# Redesigning a nanobody against a Campylobacter MmcQ/YjbR protein

The target is an MmcQ/YjbR family DNA-binding protein from Campylobacter.

Target sequence: MMPVRKRVFSYIEEKFGSQGERIFDKHPEFAVFRHAKNRKWFAVFMRVDGGKLGLKSAHELEILNLKCKPDLAAILRDGDQILPAYHMNKKHWISVNLSSKIAPGQVEDLIDLSFELTR

Starting nanobody sequence: QVQLVESGGGMVQPGGSLRLSCAASGFTFSDYHMSWVRRAPGKGPEWVSYIFRHLNIPLYADSVKGRFTISRDNAKNTLYLQMNSLKPEDTALYYCARILLPYSDYDYWGQGTQVTVSS

The two are predicted to dock like this:
């Protein structure tokens, strides 16, 4: 069974033709996915301590930052699977907790939305 | 061969209701996000509503929020739009649309069904 990170990266690469760019010198494991034409970010993979995400456990978690409509983001945030965005504008971005039990189809739908919103 | 066939349009007085249906064939319906789009006389296409493949949170244009409800029945390969509290400005040709890969908004839509709201 493929790790969630690899499944997510493969989905983005196959559907959108975007390769993860490693642009953070101090965090070589982070990856940014950009549109080919306008170069806008539509997904950002990070590993972040759970405490920095507002969680009680300090486990390091894998997250995917995605752009989202503010009213949908407010509905989606549940403090577990969908968190307030780490590092990004919290009004327009969410952090998807890839270390949670979130269903793969839901992650894919949110990726598709972020791609649409950043065109 | 991808086919989308809209039905359920008609004439109705302001404040009335209509339910549109869209029969899909020639593709795996459950694999696609779907939209309703409308075109009023002399205007370009206006996005109305959007439904994800997996997320159970539909999206609406501000002009129809609270009045229209999008739904899908994947077992019947059918998309629906329940339209309540109809206004004259809702008069348009309504299309069911399939959303394609990231470099186009929609890859297929039907012939449309006419909705006319007048006294």
């Amino acid at each position: 069974m493929m790790p969630v990170r690899k499944r997510v990266f493969s989905y983005i690469e196959e559907k959108f033709g975007s390769q993860g760019e490693r642009i953070f010198d101090k965090h070589p494991e982070f990856a940014v996915f950009r549109h080919a034409k306008n170069r806008k970010w539509f997904a950002v993979f990070m590993r972040v301590d759970g405490g920095k995400l507002g969680l009680k456990s300090a486990h390091e978690l894998e997250i995917l930052n995605l752009k989202c409509k503010p009213d949908l983001a407010a509905i989606l945030r549940d403090g577990d699977q969908i968190l307030p965005a780490y590092h990004m504008n919290k009004k327009h971005w969410i952090s998807v907790n890839l270390s949670s039990k979130i269903a793969p189809g839901q992650v894919e739908d949110l990726i598709d939305l972020s791609f649409e919103l950043t065109r | 061969q991808v086919q989308l066939v809209e039905s359920g349009g008609g004439m109705v007085q302001p404040g009335g209701s209509l339910r549109l249906s869209c029969a899909a064939s020639g593709f795996t319906f459950s694999d696609y996000h779907m939209s309703w789009v409308r075109r009023a006389p002399g205007k370009g296409p206006e996005w109305v509503s959007y439904i994800f493949r997996h997320l159970n949170i539909p999206l609406y244009a501000d002009s129809v929020k609270g009045r229209f409800t999008i739904s899908r029945d994947n077992a019947k390969n059918t998309l629906y739009l329940q339209m309540n509290s109809l206004k004259p400005e809702d008069t348009a040709l309504y299309y069911c649309a399939r959303i394609l890969l990231p470099y186009s908004d929609y890859d297929y839509w039907g012939q449309g069904t006419q909705v006319t709201v007048s006294s």

All structures and shifts in binding described here are a computational model's predictions, not laboratory observations.

## Design 1: L55Y + I57A

Both changes fall in the binder's CDR2. Leu55 nestles against target Leu76, Gln106, Asp109 and Leu110, with its backbone hydrogen-bonded to Asp109, while binder Ile57 lies on target Leu72 and Leu76.

With L55Y + I57A, the binder likely ranks far below the starting sequence, which remains the working design. No reliable bound arrangement emerges. Tyrosine may crowd this largely hydrophobic patch, or alanine may leave it uncovered.

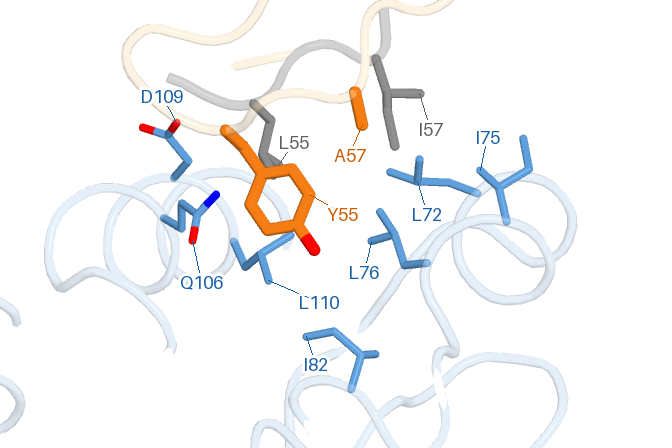
L55Y + I57A, with old side chains in gray, new ones in orange and target residues, including Leu72, Leu76 and Leu110, in blue. The close-ups each come from a single predicted structure, whose polar contacts are dashed; the discussion ignores those that don't recur across predictions.

## Design 2: H33Y + N56G

Binder His33, in CDR1, rests against target Asp109 and hydrogen-bonds to Asp112. Asn56, in CDR2, has no lasting contact with the target.

After H33Y + N56G, predicted affinity is higher, and this becomes the working design. Tyr33 touches and hydrogen-bonds to both aspartates, and binder Arg53 gains a backbone hydrogen bond to target Asp109. Gly56 remains unengaged. Tyrosine's longer reach plausibly suits the acidic pair, although glycine could also help by relaxing its loop.

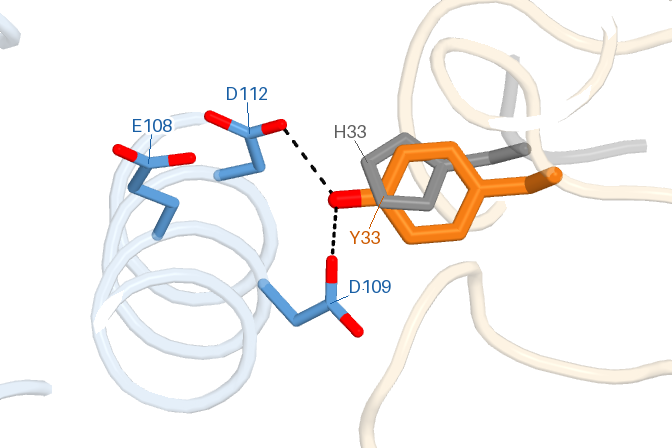
H33Y beside target Glu108, Asp109 and Asp112.

## Design 3: S104Y

Binder Ser104, in CDR3, has no regular partner on the target, and this change gives it a large aromatic ring.

When introduced into this binder, S104Y is predicted to impair binding, so it is dropped. Tyr104 leans on target Glu116, and contacts appear elsewhere, including a salt bridge from binder Lys65 to target Asp71. These gains do not explain the decline: added contact need not mean a better design.

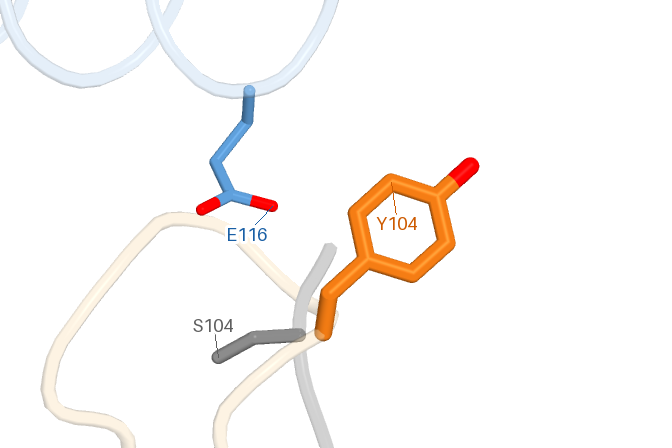
S104Y beside target Glu116.

## Design 4: H54F + P102V

Binder His54, in CDR2, sits against target Gly105 and hydrogen-bonds through its backbone to Asp109. Binder Pro102, in CDR3, lies on target Asp112 and Leu113.

Once H54F + P102V is in the sequence, affinity is expected to be much lower, and neither change is kept. The model cannot place this binder with confidence. Losing histidine's polar ring or proline's backbone restraint could be responsible.

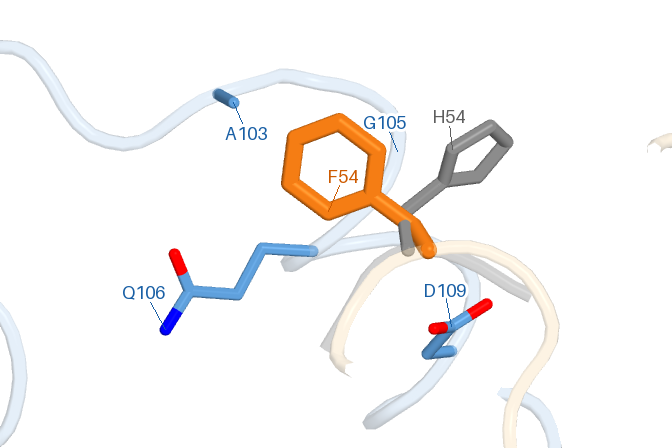
H54F near target Gly105, Gln106 and Asp109.

## Design 5: Y33N + P102D

Binder Tyr33 touches and hydrogen-bonds to target Asp109 and Asp112, while binder Pro102 meets target Asp112 and Leu113.

With Y33N + P102D, the binder likely ranks far below the working design, and the pair is discarded. Its position on the target is uncertain. Asparagine may be too short to span the aspartates, and the new Asp102 would bring negative charge to an already acidic surface.

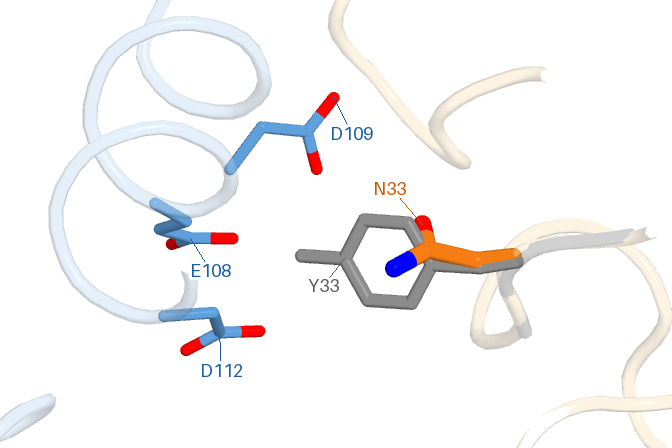
Y33N, with the variant laid onto the earlier design's pose, near target Glu108, Asp109 and Asp112.

## Design 6: P58G + S104R

Neither binder Pro58, in CDR2, nor Ser104, in CDR3, consistently touches the target.

After P58G + S104R, computed affinity is higher, and both changes join the working design. Arg104 forms a salt bridge with target Glu116 and also lies against target Arg119, despite their like charges. Gly58 finds no partner. Elsewhere, binder Phe52, Pro102 and Tyr103 gain contacts with target Leu113, Glu116 and Lys69 respectively, while binder Leu55 leaves target Leu76. The salt bridge is a plausible cause, but this design cannot separate it from added flexibility in CDR2.

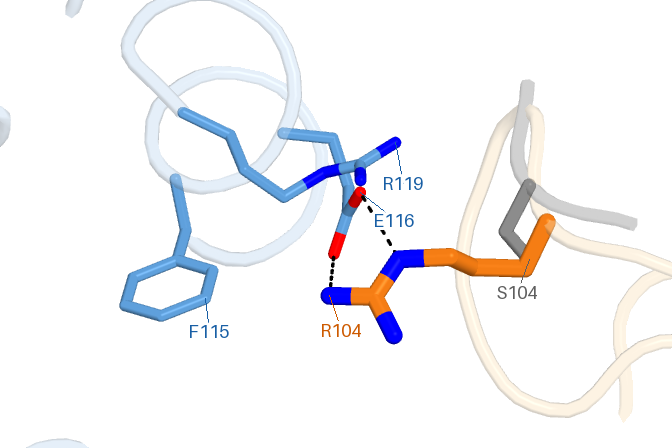
S104R beside target Phe115, Glu116 and Arg119.

## Design 7: L55N + I57V

Binder Leu55 now contacts target Gln106, Asp109 and Leu110, and binder Ile57 covers target Leu72 and Leu76.

Introducing L55N + I57V is predicted to impair binding severely, so the working design stands. Asn55 hydrogen-bonds to target Asp109 and the Gln106 backbone but loses Leu110, and the shorter Val57 only grazes Leu72 and Leu76. New hydrogen bonds, which must compete with water, apparently cannot repay the lost hydrophobic burial.

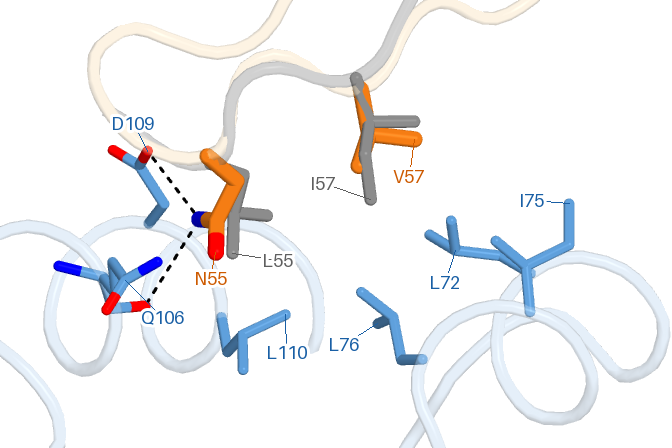
L55N + I57V among target Leu72, Leu76, Gln106, Asp109 and Leu110.

## Design 8: F52Y + P102S

Binder Phe52, in CDR2, presses against target Leu72, Asp109 and Leu113. Binder Pro102 fits against target Asp112, Leu113 and Glu116.

Once F52Y + P102S is in place, modelled affinity is much lower, and the pair is set aside. No dependable complex is predicted. Each change adds a hydroxyl near target Leu113, where a nonpolar surface may be preferred, but either could account for the loss.

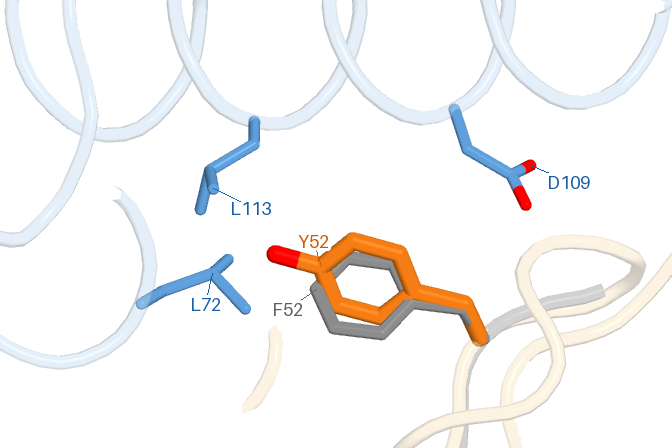
F52Y beside target Leu72, Asp109 and Leu113.

## Design 9: Y33H + R104G

Binder Tyr33 hydrogen-bonds to target Asp109 and Asp112, and binder Arg104 pairs with target Glu116.

With Y33H + R104G, the binder likely ranks below the working design, so neither is adopted. His33 keeps the hydrogen bond to Asp112 but not to Asp109, and Gly104 merely brushes Glu116. Binder Arg53 gains a salt bridge to target Glu108, while binder Ile57 slips off target Leu76. Weaker polar pairing at either changed position could explain the result.

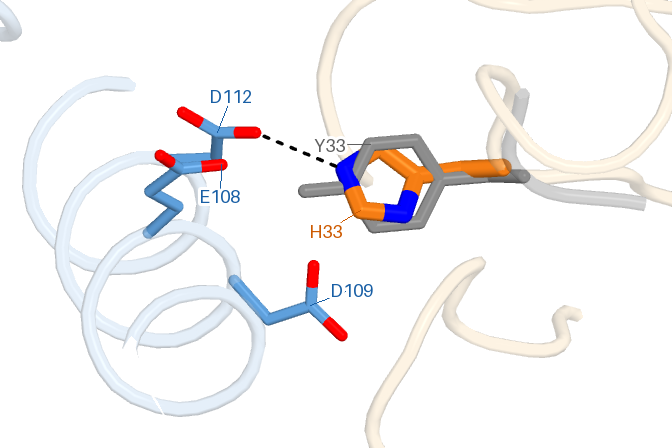
Y33H beside target Glu108, Asp109 and Asp112.

## Design 10: Y106P

Binder Tyr106 lies in CDR3 and makes no sustained contact with the target.

After Y106P, predicted affinity is higher, and the change enters the working design. Pro106 does not engage the target either, so contacts offer no explanation. Because proline restricts the backbone, it may help hold CDR3 in a shape suited to binding.

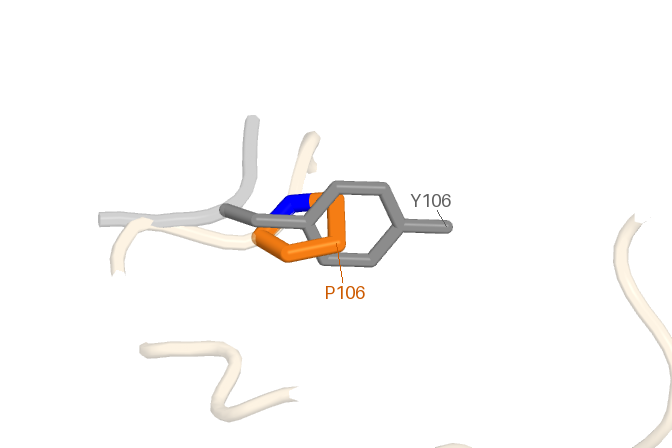
Y106P, with no target residue close enough to be drawn.

## Design 11: R104D

Binder Arg104 forms a salt bridge with target Glu116 while lying near target Arg119. This change reverses its charge.

In this binder, R104D is expected to impair binding, and arginine stays. Asp104 loses the salt bridge and puts negative charge near Glu116. This suggests that complementing the target's glutamate matters more here than avoiding its arginine.

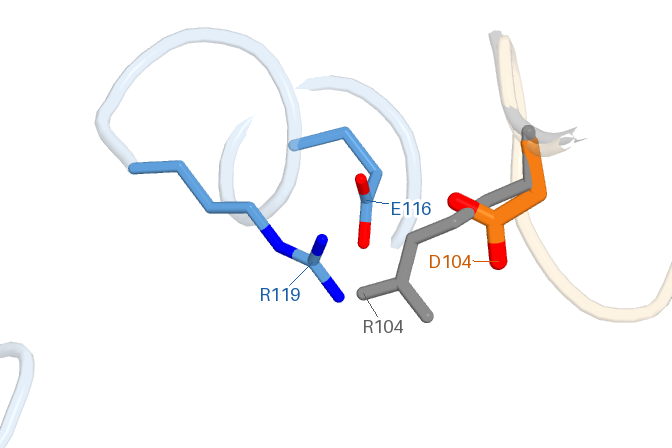
R104D near target Glu116 and Arg119.

## Design 12: R104S

Binder Arg104, the partner of target Glu116, returns to the original serine.

Once R104S is in the sequence, affinity is predicted to be lower, so the reversal is rejected. Ser104 has no stable contact, and binder Leu101 lets go of target Phe16 and Asp112. Since binder Gly58 is still present, this comparison supports a contribution from arginine itself in design 6.

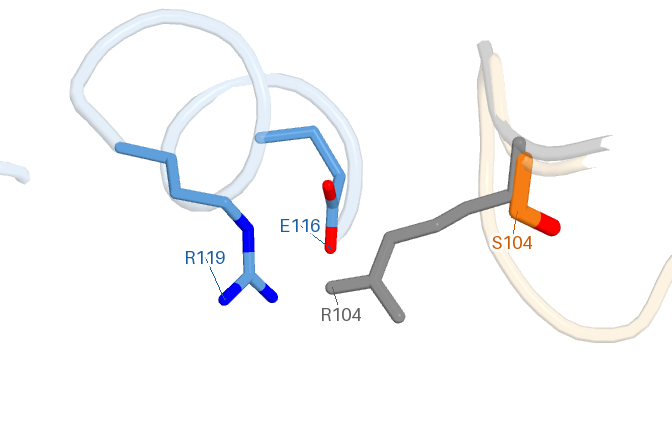
R104S near target Glu116 and Arg119.

## Design 13: F52Y + R53L

Binder Phe52 touches target Leu72, Asp109 and Leu113. Its CDR2 neighbor Arg53 forms salt bridges with target Asp109 and Asp112, hydrogen-bonds to target Tyr11 and sits near the target's like-charged Lys15.

With F52Y + R53L, the binder likely ranks far below the working design, which is retained. Leu53 keeps only a backbone hydrogen bond to Asp109, Tyr52 loses Leu113, and binder Tyr33 disengages from Asp109. Removing the positive charge facing the aspartates is probably costly, although F52Y may share the blame.

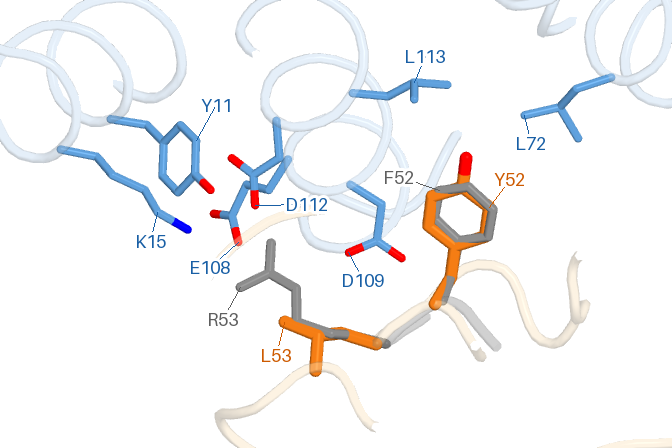
F52Y + R53L among target Tyr11, Lys15, Leu72, Asp109, Asp112 and Leu113.

## Design 14: R104G

This change removes the side chain with which binder Arg104 reaches target Glu116.

After R104G, computed affinity is lower, and the change is not kept. Gly104 has no persistent contact, and binder Leu101 loses target Asp112. The missing salt bridge is again a likely cause. R104G could therefore account for design 9 alone, leaving the effect of Y33H unresolved.

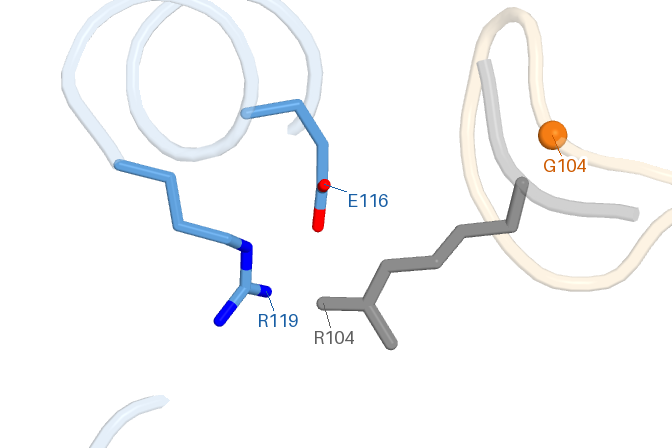
R104G near target Glu116 and Arg119.

## Design 15: I57L

Binder Ile57 rests on target Leu72 and Leu76. Leucine is the same size but branches differently.

When introduced here, I57L has essentially no predicted effect on binding, so the working design keeps isoleucine. Leu57 holds on to Leu76 but gives up Leu72. A similarly sized aliphatic side chain seems sufficient, even without identical contacts.

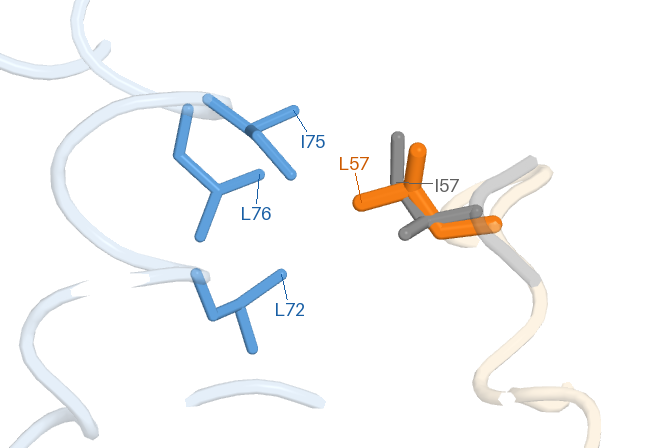
I57L beside target Leu72, Ile75 and Leu76.

## Design 16: P102N

Binder Pro102 sets its ring against target Asp112, Leu113 and Glu116.

Once P102N is in the sequence, affinity is expected to be much lower, and proline stays. Asn102 only skims target Lys15, Phe16, Glu116 and Arg119, and binder Leu101 loses target Phe16 and Asp112. This change isolates position 102, where proline probably supplies both a compact nonpolar surface and a restraint that positions its neighbor. That fits the earlier designs carrying valine, aspartate or serine there.

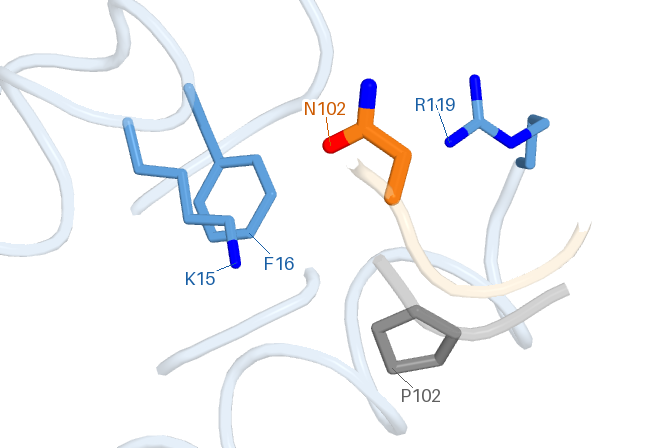
P102N, with the old binder laid onto the new pose, near target Lys15, Phe16 and Arg119.

## Design 17: F52Y + L101K

Binder Phe52 contacts target Leu72, Asp109 and Leu113, while binder Leu101, in CDR3, contacts target Phe16, Asp112 and Glu116.

With F52Y + L101K, the binder likely ranks far below the working design, and both changes are dropped. Tyr52 scarcely reaches its partners, Lys101 retains only Glu116, and binder Tyr33 sits less snugly on the target's aspartates. Lysine forms no salt bridge despite its acidic surroundings. Lost nonpolar contact at either position may be the cause.

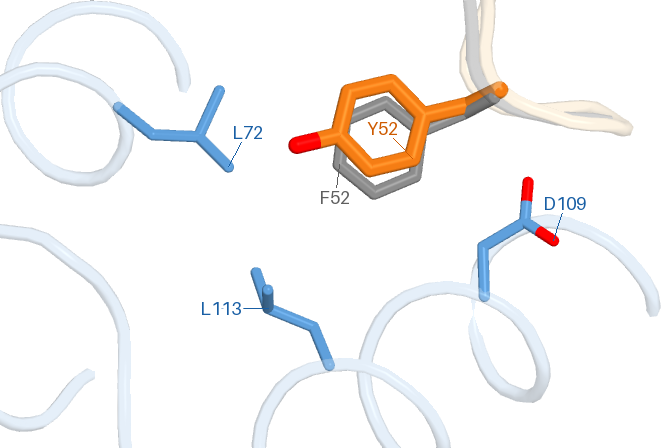
F52Y near target Leu72, Asp109 and Leu113.

## Design 18: L59F

Binder Leu59, in CDR2, makes only glancing contact with target Leu72.

After L59F, predicted affinity is about the same, and leucine is retained. Phe59 settles onto Leu72 and binder His54 onto target Asp109, but binder Tyr33 and Phe52 lose close contact with target Asp109 and Leu113 respectively. The gains and losses may cancel.

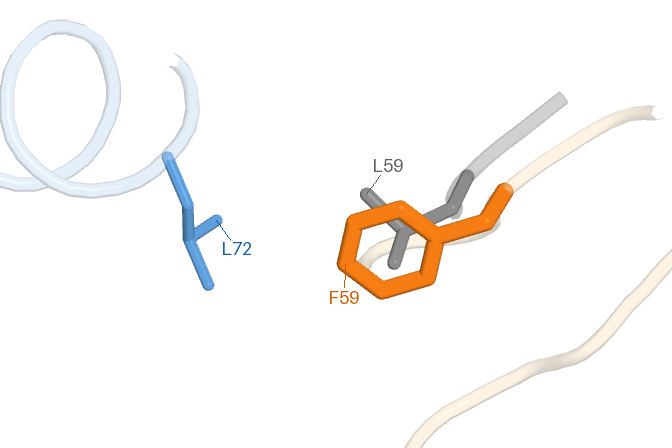
L59F beside target Leu72.

## Design 19: I57W

Binder Ile57, which covers target Leu72 and Leu76, becomes a much larger tryptophan.

Introducing I57W is predicted to impair binding, so isoleucine stays. Trp57 lies on target Ile75 and Leu76. Leucine also gives up Leu72 at no evident cost, so tryptophan's bulk or shape is the likelier problem.

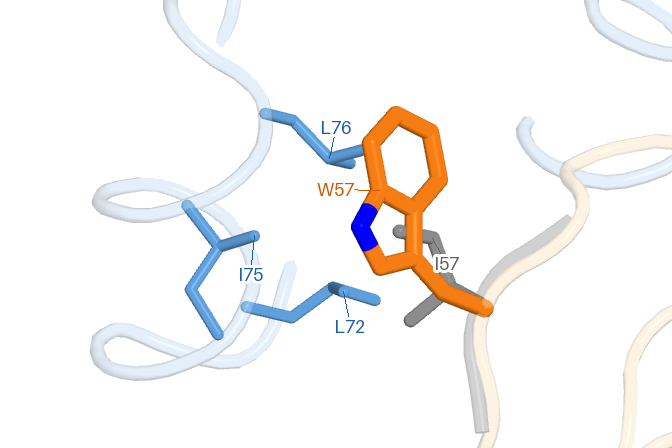
I57W beside target Leu72, Ile75 and Leu76.

## What this target wants from a binder

The best overall is design 10, carrying H33Y + N56G + P58G + S104R + Y106P. It is predicted to bind far better than the starting nanobody, and its interface is modelled with confidence.

Final sequence: QVQLVESGGGMVQPGGSLRLSCAASGFTFSDYYMSWVRRAPGKGPEWVSYIFRHLGIGLYADSVKGRFTISRDNAKNTLYLQMNSLKPEDTALYYCARILLPYRDPDYWGQGTQVTVSS

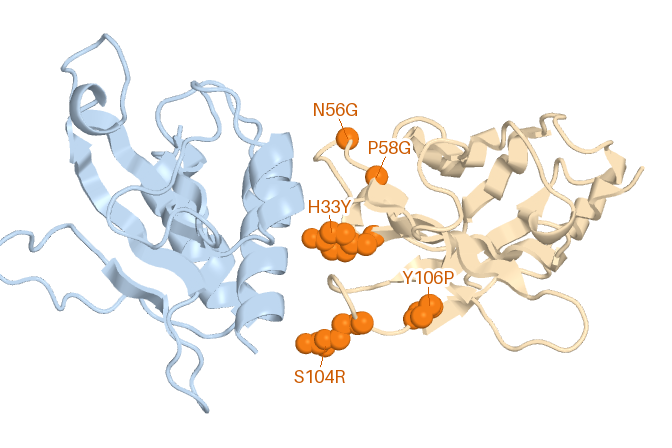
The final complex, with the target in pale blue, the binder in pale orange and side chains that differ from the start as orange spheres.

The predictions favor a binder that complements the target's acidic helical face. Binder Arg53 supplies positive charge and Tyr33 a hydrogen-bonding ring for target Asp109 and Asp112, while binder Arg104 pairs with target Glu116. Of these, Arg104 has the most direct support, outranking serine, glycine and aspartate in single changes.

Around that polar center, the predictions favor well-fitted nonpolar side chains. In CDR2, Phe52 covers target Leu72 and Leu113, Leu55 reaches target Leu110, and isoleucine or leucine at position 57 meets target Leu76. The backbones of binder His54 and Leu55 also hold target Asp109. In CDR3, Leu101 meets target Phe16, Pro102 fits against target Leu113, and Tyr103 lies on target Lys69, Leu113 and Leu117. Proline is also favored at binder position 106, away from direct contact.

The predictions argue against replacing binder Pro102 or Arg104, or enlarging position 57 to tryptophan. With evidence only from paired changes, they also disfavor removing the charge of binder Arg53, shrinking Ile57, or making positions 52, 55 and 101 more polar.